Researcher: The target is a lipocalin family protein from Empedobacter: MLYFQRLHFSHLSSCNNDDDSNTSQSDLLQGTWKIKGEGYVENGKDVSYNLTSCDLKTTLEFTNDKFISEYYEGDEKETCYHSTGKGTWKLDGDKLSTTDQDGDNSVIKVEKLTKNEFIYRYDDGDYAIYVK

The starting nanobody, numbered sequentially along its chain: QVQLQESGGGLVQAGGSLRLSCAASGRTFRIPSMGWYRQAPGKERELVATIASGGSTNYADSVRGRFTIARDNAKNTVYLQMNSLNPEDTAVYYCNADPDLGLFSDVPEYWGQGTQVTVSS

Modeller: All structures and binding effects here are predicted from modelled interfaces, not measured.

Researcher: Is the candidate with phenylalanine 29 to tyrosine in CDR1 and proline 99 to arginine in CDR3 a predicted improvement on the start?

Modeller: Yes, and it becomes the template for further replacements. Tyr29 leaves target Tyr122 but reaches Gly39 and Tyr49, and hydrogen-bonds to the Tyr127 backbone. Arg99 forms a salt bridge with target Glu73, where proline had no steady contact. Either could explain the gain.

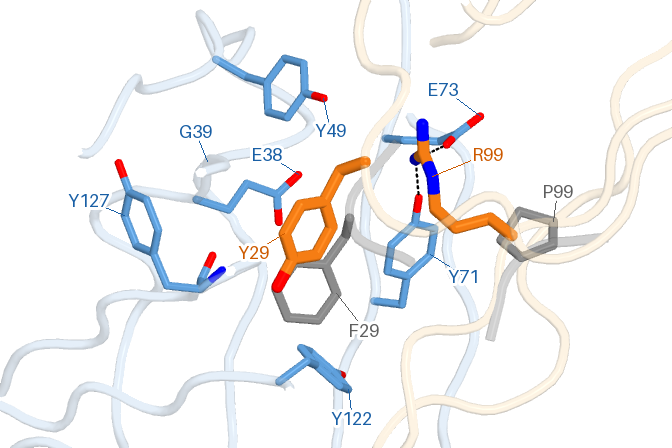
Phenylalanine 29 to tyrosine and proline 99 to arginine near target Tyr49, Glu73 and Tyr127, with old side chains gray, new ones orange and target residues blue. The close-ups each come from a single predicted structure, whose polar contacts are dashed; the text goes by what most predictions agree on, which may be fewer bonds.

Researcher: Is predicted binding enhanced by tyrosine 29 to phenylalanine with leucine 103 to phenylalanine in CDR3?

Modeller: No, it is diminished, so the template stays. Phe103 extends leucine's hydrophobic contacts to target Phe62, Leu96 and Ile108. However, Phe29 cannot hydrogen-bond to the target's Tyr127 backbone, and binder Arg30 loses its salt bridge to target Asp126.

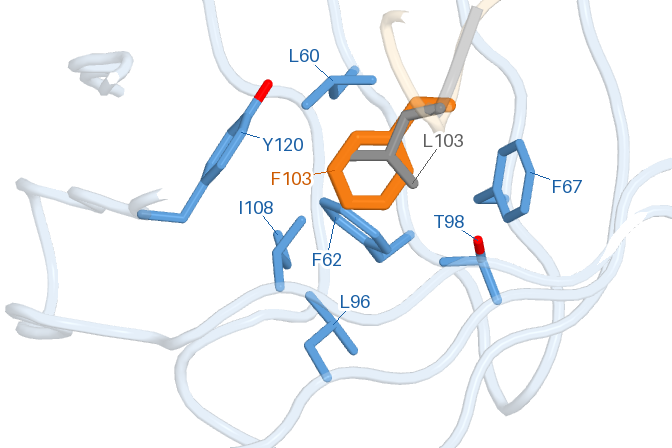
Leucine 103 to phenylalanine among target Leu60, Phe62, Phe67, Leu96 and Ile108.

Researcher: Do proline 108 to leucine and tyrosine 110 to arginine, both in CDR3, give a poorer predicted binder?

Modeller: Yes, much poorer. Pro108 rested against target Tyr71, Glu73 and Tyr81, while Tyr110 hydrogen-bonded to Glu73. Neither newcomer holds a steady contact, despite arginine's complementary charge, and the nanobody shifts. The two rings may brace this end of the loop.

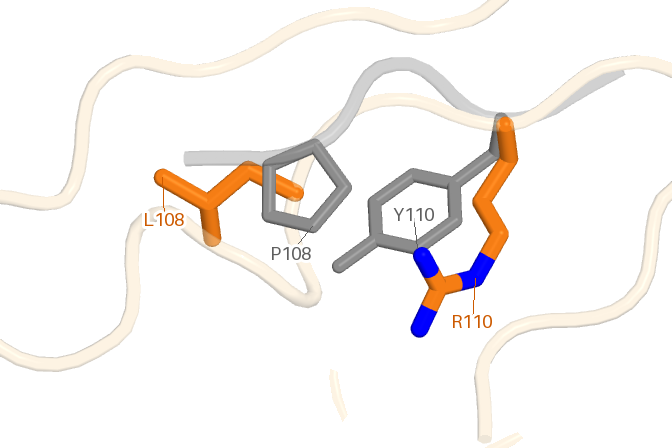
Proline 108 to leucine and tyrosine 110 to arginine, with the old binder laid onto the new pose and no target residue close enough to draw.

Researcher: Is modelled binding worse with arginine 30 to lysine in CDR1, plus leucine 101 to isoleucine and leucine 103 to tryptophan in CDR3?

Modeller: Yes, far worse. Lys30 lacks arginine's salt bridges to target Asp124 and Asp126, while Ile101 keeps the contact with target Tyr71. Trp103 loses the target's Leu60, Phe67 and Tyr120 and its backbone bond to Ser69, suggesting that it is too bulky for this pocket.

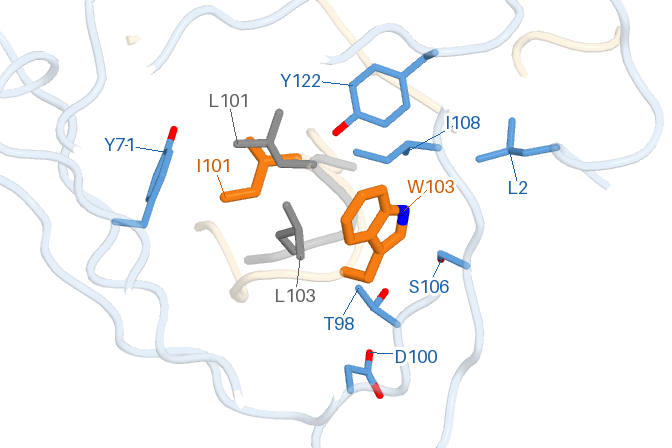
Leucine 103 to tryptophan and leucine 101 to isoleucine near target Tyr71, Thr98, Ile108 and Tyr122.

Researcher: How do arginine 27 to histidine in CDR1 and phenylalanine 104 to histidine in CDR3 alter the predicted interaction?

Modeller: They weaken it greatly, and the pose moves. Mostly uncharged, His27 trades salt bridges to target Glu38 and Asp55 for a hydrogen bond to Asp55. His104 hydrogen-bonds to target Ser69 and Tyr130 but loses Thr58 and Glu70. The new polar bonds apparently cannot repay these losses.

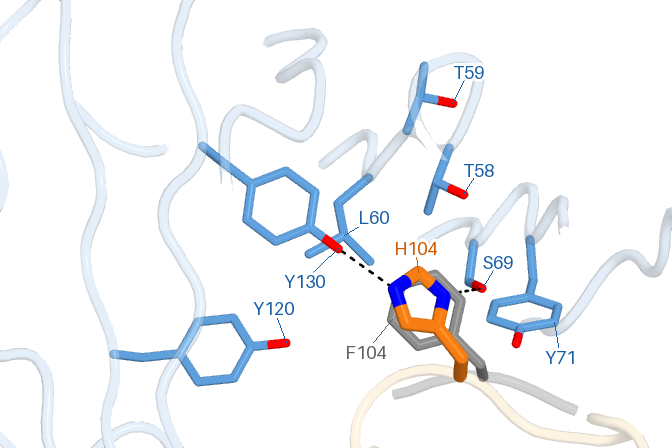
Phenylalanine 104 to histidine near target Thr58, Ser69, Tyr71 and Tyr130.

Researcher: Are arginine 27 to tryptophan, tyrosine 29 to methionine and, in CDR3, valine 107 to histidine predicted to improve on the template?

Modeller: No, they are a large step backward, with a displaced pose. Trp27 lies against target Gly74 and Asp75, without arginine's salt bridges. Met29 only grazes target Tyr49, and His107 loses valine's contact with target Tyr71.

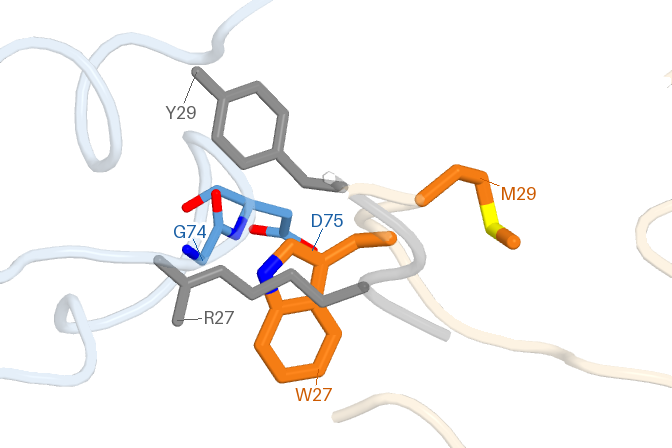
Arginine 27 to tryptophan and tyrosine 29 to methionine, with the old binder laid onto the new pose and target Gly74 and Asp75 drawn.

Researcher: Do tyrosine 29 to methionine and leucine 103 to alanine enhance computed binding?

Modeller: No, it falls sharply. Met29 again makes only glancing contacts. Alanine seems too small for leucine's pocket: the pose shifts, and binder Phe104 moves onto target Phe62, Phe67 and Thr98, abandoning Thr58 and Ser69.

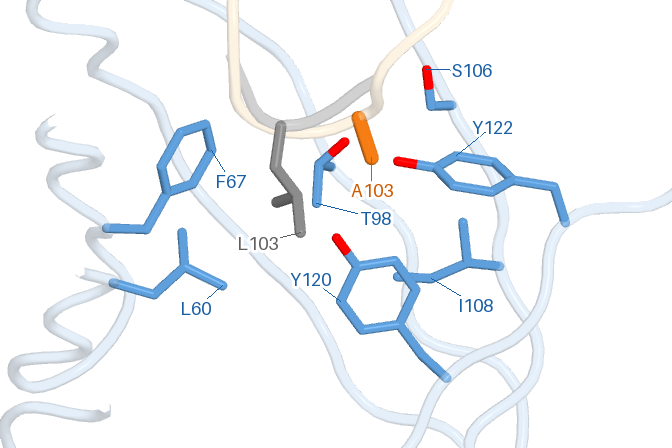
Leucine 103 to alanine near target Leu60, Phe67, Thr98 and Ile108.

Researcher: Is the candidate with tyrosine 29 to phenylalanine, proline 32 to serine in CDR1 and leucine 103 to phenylalanine a poorer predicted binder?

Modeller: No, it is better and becomes the template. Phe103 again adds target Phe62, Leu96 and Ile108, while Phe29 gives up the hydrogen bond to target Tyr127 and bonds through its backbone to Tyr49. Only Ser32 separates this from the earlier, unfavorable phenylalanine pair. Neither proline nor serine steadily touches the target, so the benefit may come from a freer loop backbone.

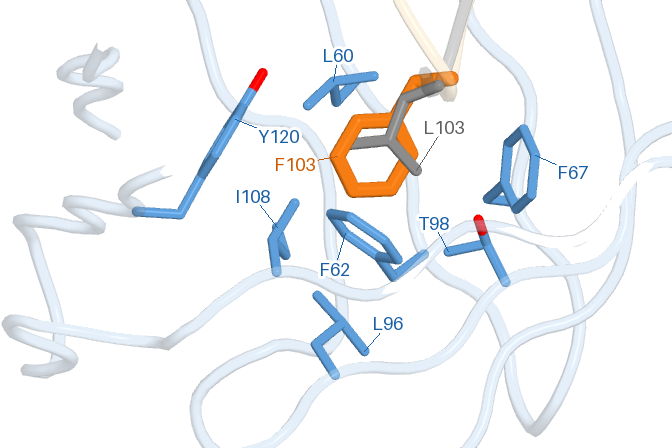
Leucine 103 to phenylalanine beside target Phe62, Leu96, Ile108 and Tyr120.

Researcher: Is predicted binding worse with phenylalanine 29 to tryptophan, phenylalanine 103 to histidine and, in CDR3, serine 105 to aspartate?

Modeller: Yes, much worse. Trp29 keeps most of its target neighbors, and Asp105 swaps a backbone bond to target Ser83 for a hydrogen bond to Ser69. His103 leaves the pocket and touches only target Ser106, so its polarity is the likeliest problem.

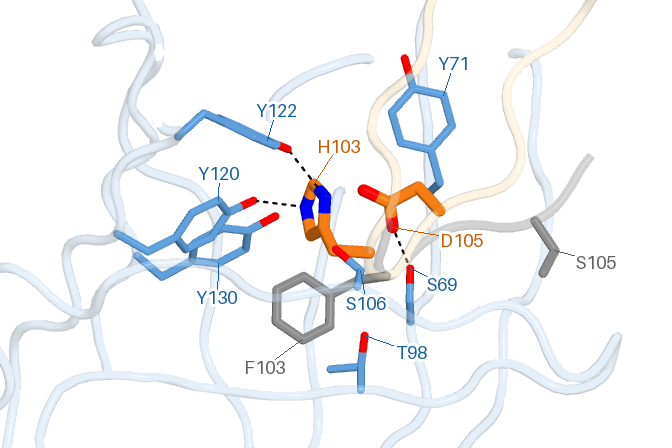
Phenylalanine 103 to histidine and serine 105 to aspartate near target Ser69, Tyr71 and Ser106.

Researcher: What do arginine 99 to asparagine and phenylalanine 104 to tyrosine do to the modelled interaction?

Modeller: They diminish it substantially. Neutral Asn99 loses the salt bridge to target Glu73. Tyr104 gains a hydrogen bond to target Tyr130 but loses Leu60 and Glu70. As with histidine, a polar group here may disturb the packing.

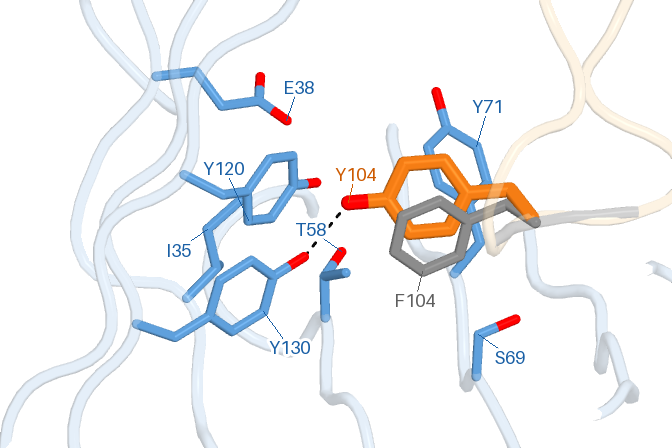
Phenylalanine 104 to tyrosine near target Thr58, Ser69, Tyr71 and Tyr130.

Researcher: Are threonine 28 to methionine in CDR1, phenylalanine 29 to valine and arginine 99 to serine a predicted improvement?

Modeller: No, a step backward. Met28 trades threonine's side-chain hydrogen bond to target Tyr49 for packing and a backbone bond. The smaller Val29 no longer reaches target Asp126 or Tyr127, and Ser99 forfeits the bridge to target Glu73.

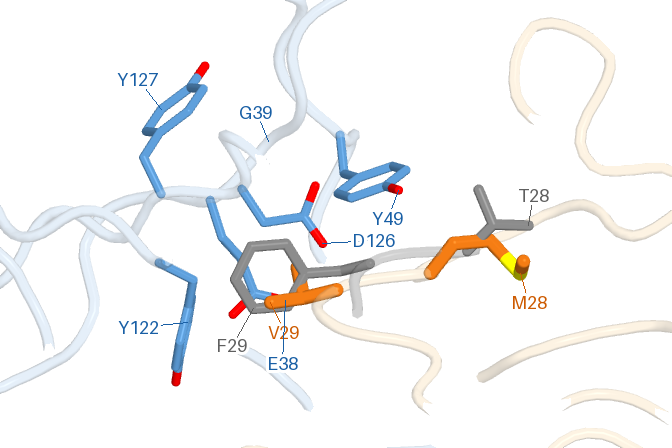
Phenylalanine 29 to valine and threonine 28 to methionine near target Glu38, Tyr49 and Tyr127.

Researcher: Is predicted binding enhanced by phenylalanine 103 to tryptophan with tyrosine 110 to lysine?

Modeller: No, it is greatly diminished, though the pose is too uncertain to assign new contacts. Phe103 filled the pocket and Tyr110 held target Glu73. Crowding the first site or losing the second could be responsible.

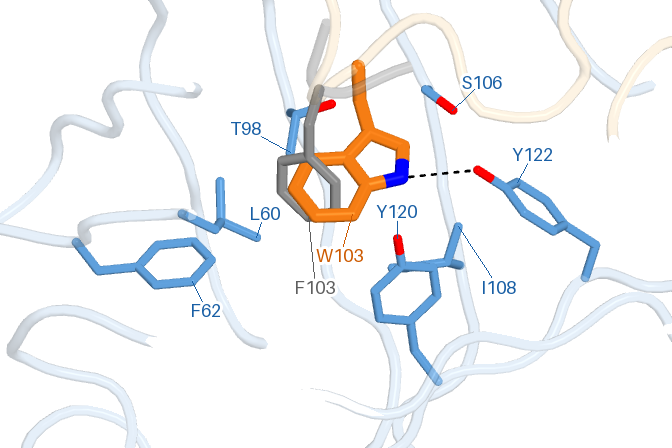
Phenylalanine 103 to tryptophan near target Leu60, Phe62, Ile108 and Tyr120.

Researcher: Do glycine 102 to valine in CDR3 and valine 107 to leucine make a poorer predicted binder?

Modeller: No, a better one, which becomes the template. Glycine scarcely met the target, whereas Val102 nestles against its Ser106, Ile108 and Tyr122, with a backbone bond to Tyr122. Leu107 keeps valine's contact with target Tyr71. Filling space at 102 plausibly helps, though neither replacement appears alone.

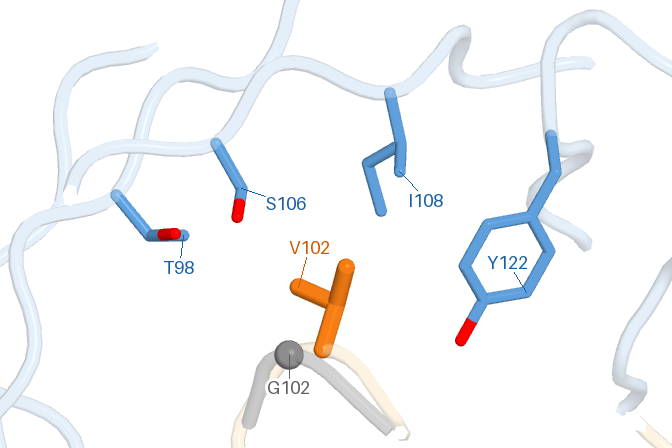
Glycine 102 to valine beside target Ser106, Ile108 and Tyr122.

Researcher: Is computed binding worse with arginine 99 to lysine and leucine 101 to methionine?

Modeller: No, it is comparable, and the template stays. Lys99 preserves the salt bridge to target Glu73, and Met101 still leans on target Tyr71. Conserving positive charge and hydrophobicity seems sufficient here.

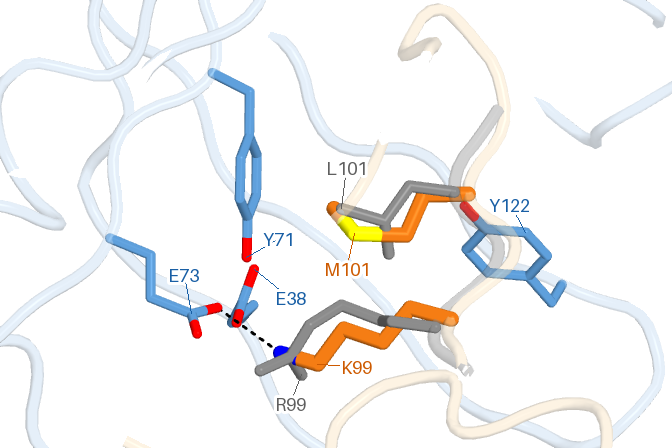
Leucine 101 to methionine and arginine 99 to lysine near target Tyr71 and Glu73.

Researcher: How do glycine 26 to alanine in CDR1 and phenylalanine 29 to leucine alter the predicted interaction?

Modeller: It becomes far weaker. Ala26 loses glycine's faint contact with target Tyr49. Leu29 leaves the ring's site around target Glu38, Tyr49 and Tyr127 for Glu73, and binder Arg27 loses its bridges to target Glu38 and Asp55. Either replacement might unseat CDR1.

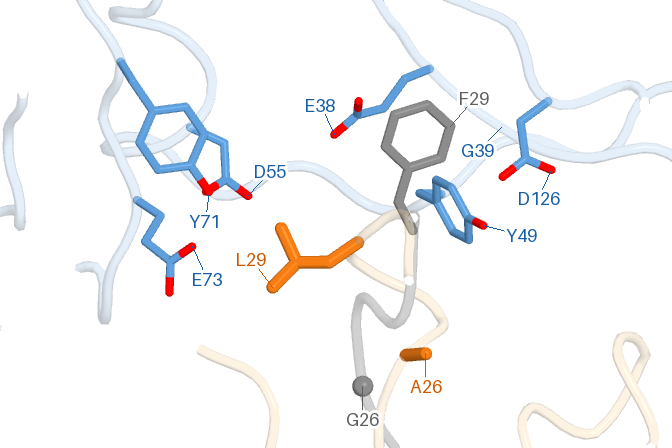
Phenylalanine 29 to leucine and glycine 26 to alanine near target Glu38, Tyr49 and Glu73.

Researcher: Are leucine 101 to aspartate and phenylalanine 103 to histidine predicted to improve on the template?

Modeller: No, they are a major setback. Asp101 gives up target Tyr71 and sits near target Asp100, where like charges should repel. His103 hydrogen-bonds to target Ser106 but again loses the pocket's Leu60, Phe62 and Phe67.

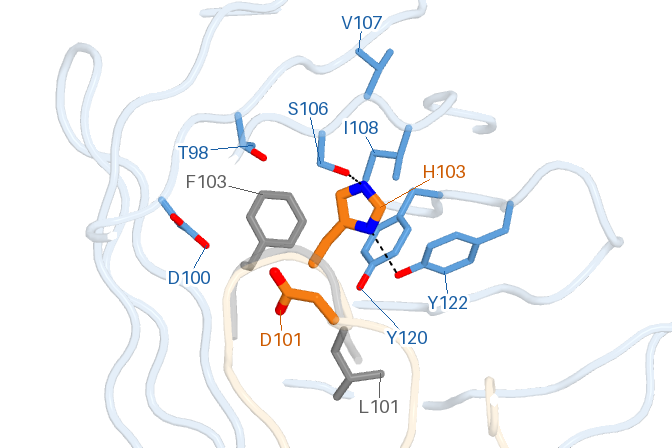
Phenylalanine 103 to histidine and leucine 101 to aspartate near target Asp100, Ser106 and Ile108.

Researcher: Which design is best overall?

Modeller: The current template, carrying Ser32, Arg99, Val102, Phe103 and Leu107, has a confident modelled interface and is predicted to bind far better than the start: QVQLQESGGGLVQAGGSLRLSCAASGRTFRISSMGWYRQAPGKERELVATIASGGSTNYADSVRGRFTIARDNAKNTVYLQMNSLNPEDTAVYYCNADRDLVFFSDLPEYWGQGTQVTVSS

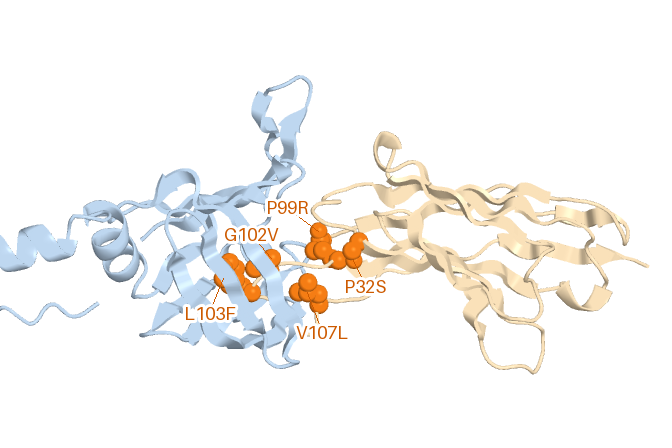
The whole final complex, with the target pale blue, the binder pale orange and side chains that differ from the start as orange spheres.

Researcher: What does this target want from a binder?

Modeller: The predictions favor a hydrophobic CDR3 tip: phenylalanine or leucine at 103 in the pocket around target Leu60, Phe67 and Tyr120, flanked by Val102 and Phe104. Nonpolar residues at 101, 107 and 108 cover target Tyr71. Acidic target residues call for positive partners: binder Arg27 for Glu38 and Asp55, Arg30 for Asp124 and Asp126, and arginine or lysine at 99 for Glu73, which binder Tyr110 also holds. CDR1 does best with phenylalanine or tyrosine at 29 and, alongside the phenylalanine pair, serine at 32.

They disfavor alanine, histidine or tryptophan at 103, polar rings at 104, aspartate at 101, nonaromatic residues at 29, and removing those positive charges, Pro108 or Tyr110. Because the replacements come in groups, most single-position preferences remain inferences.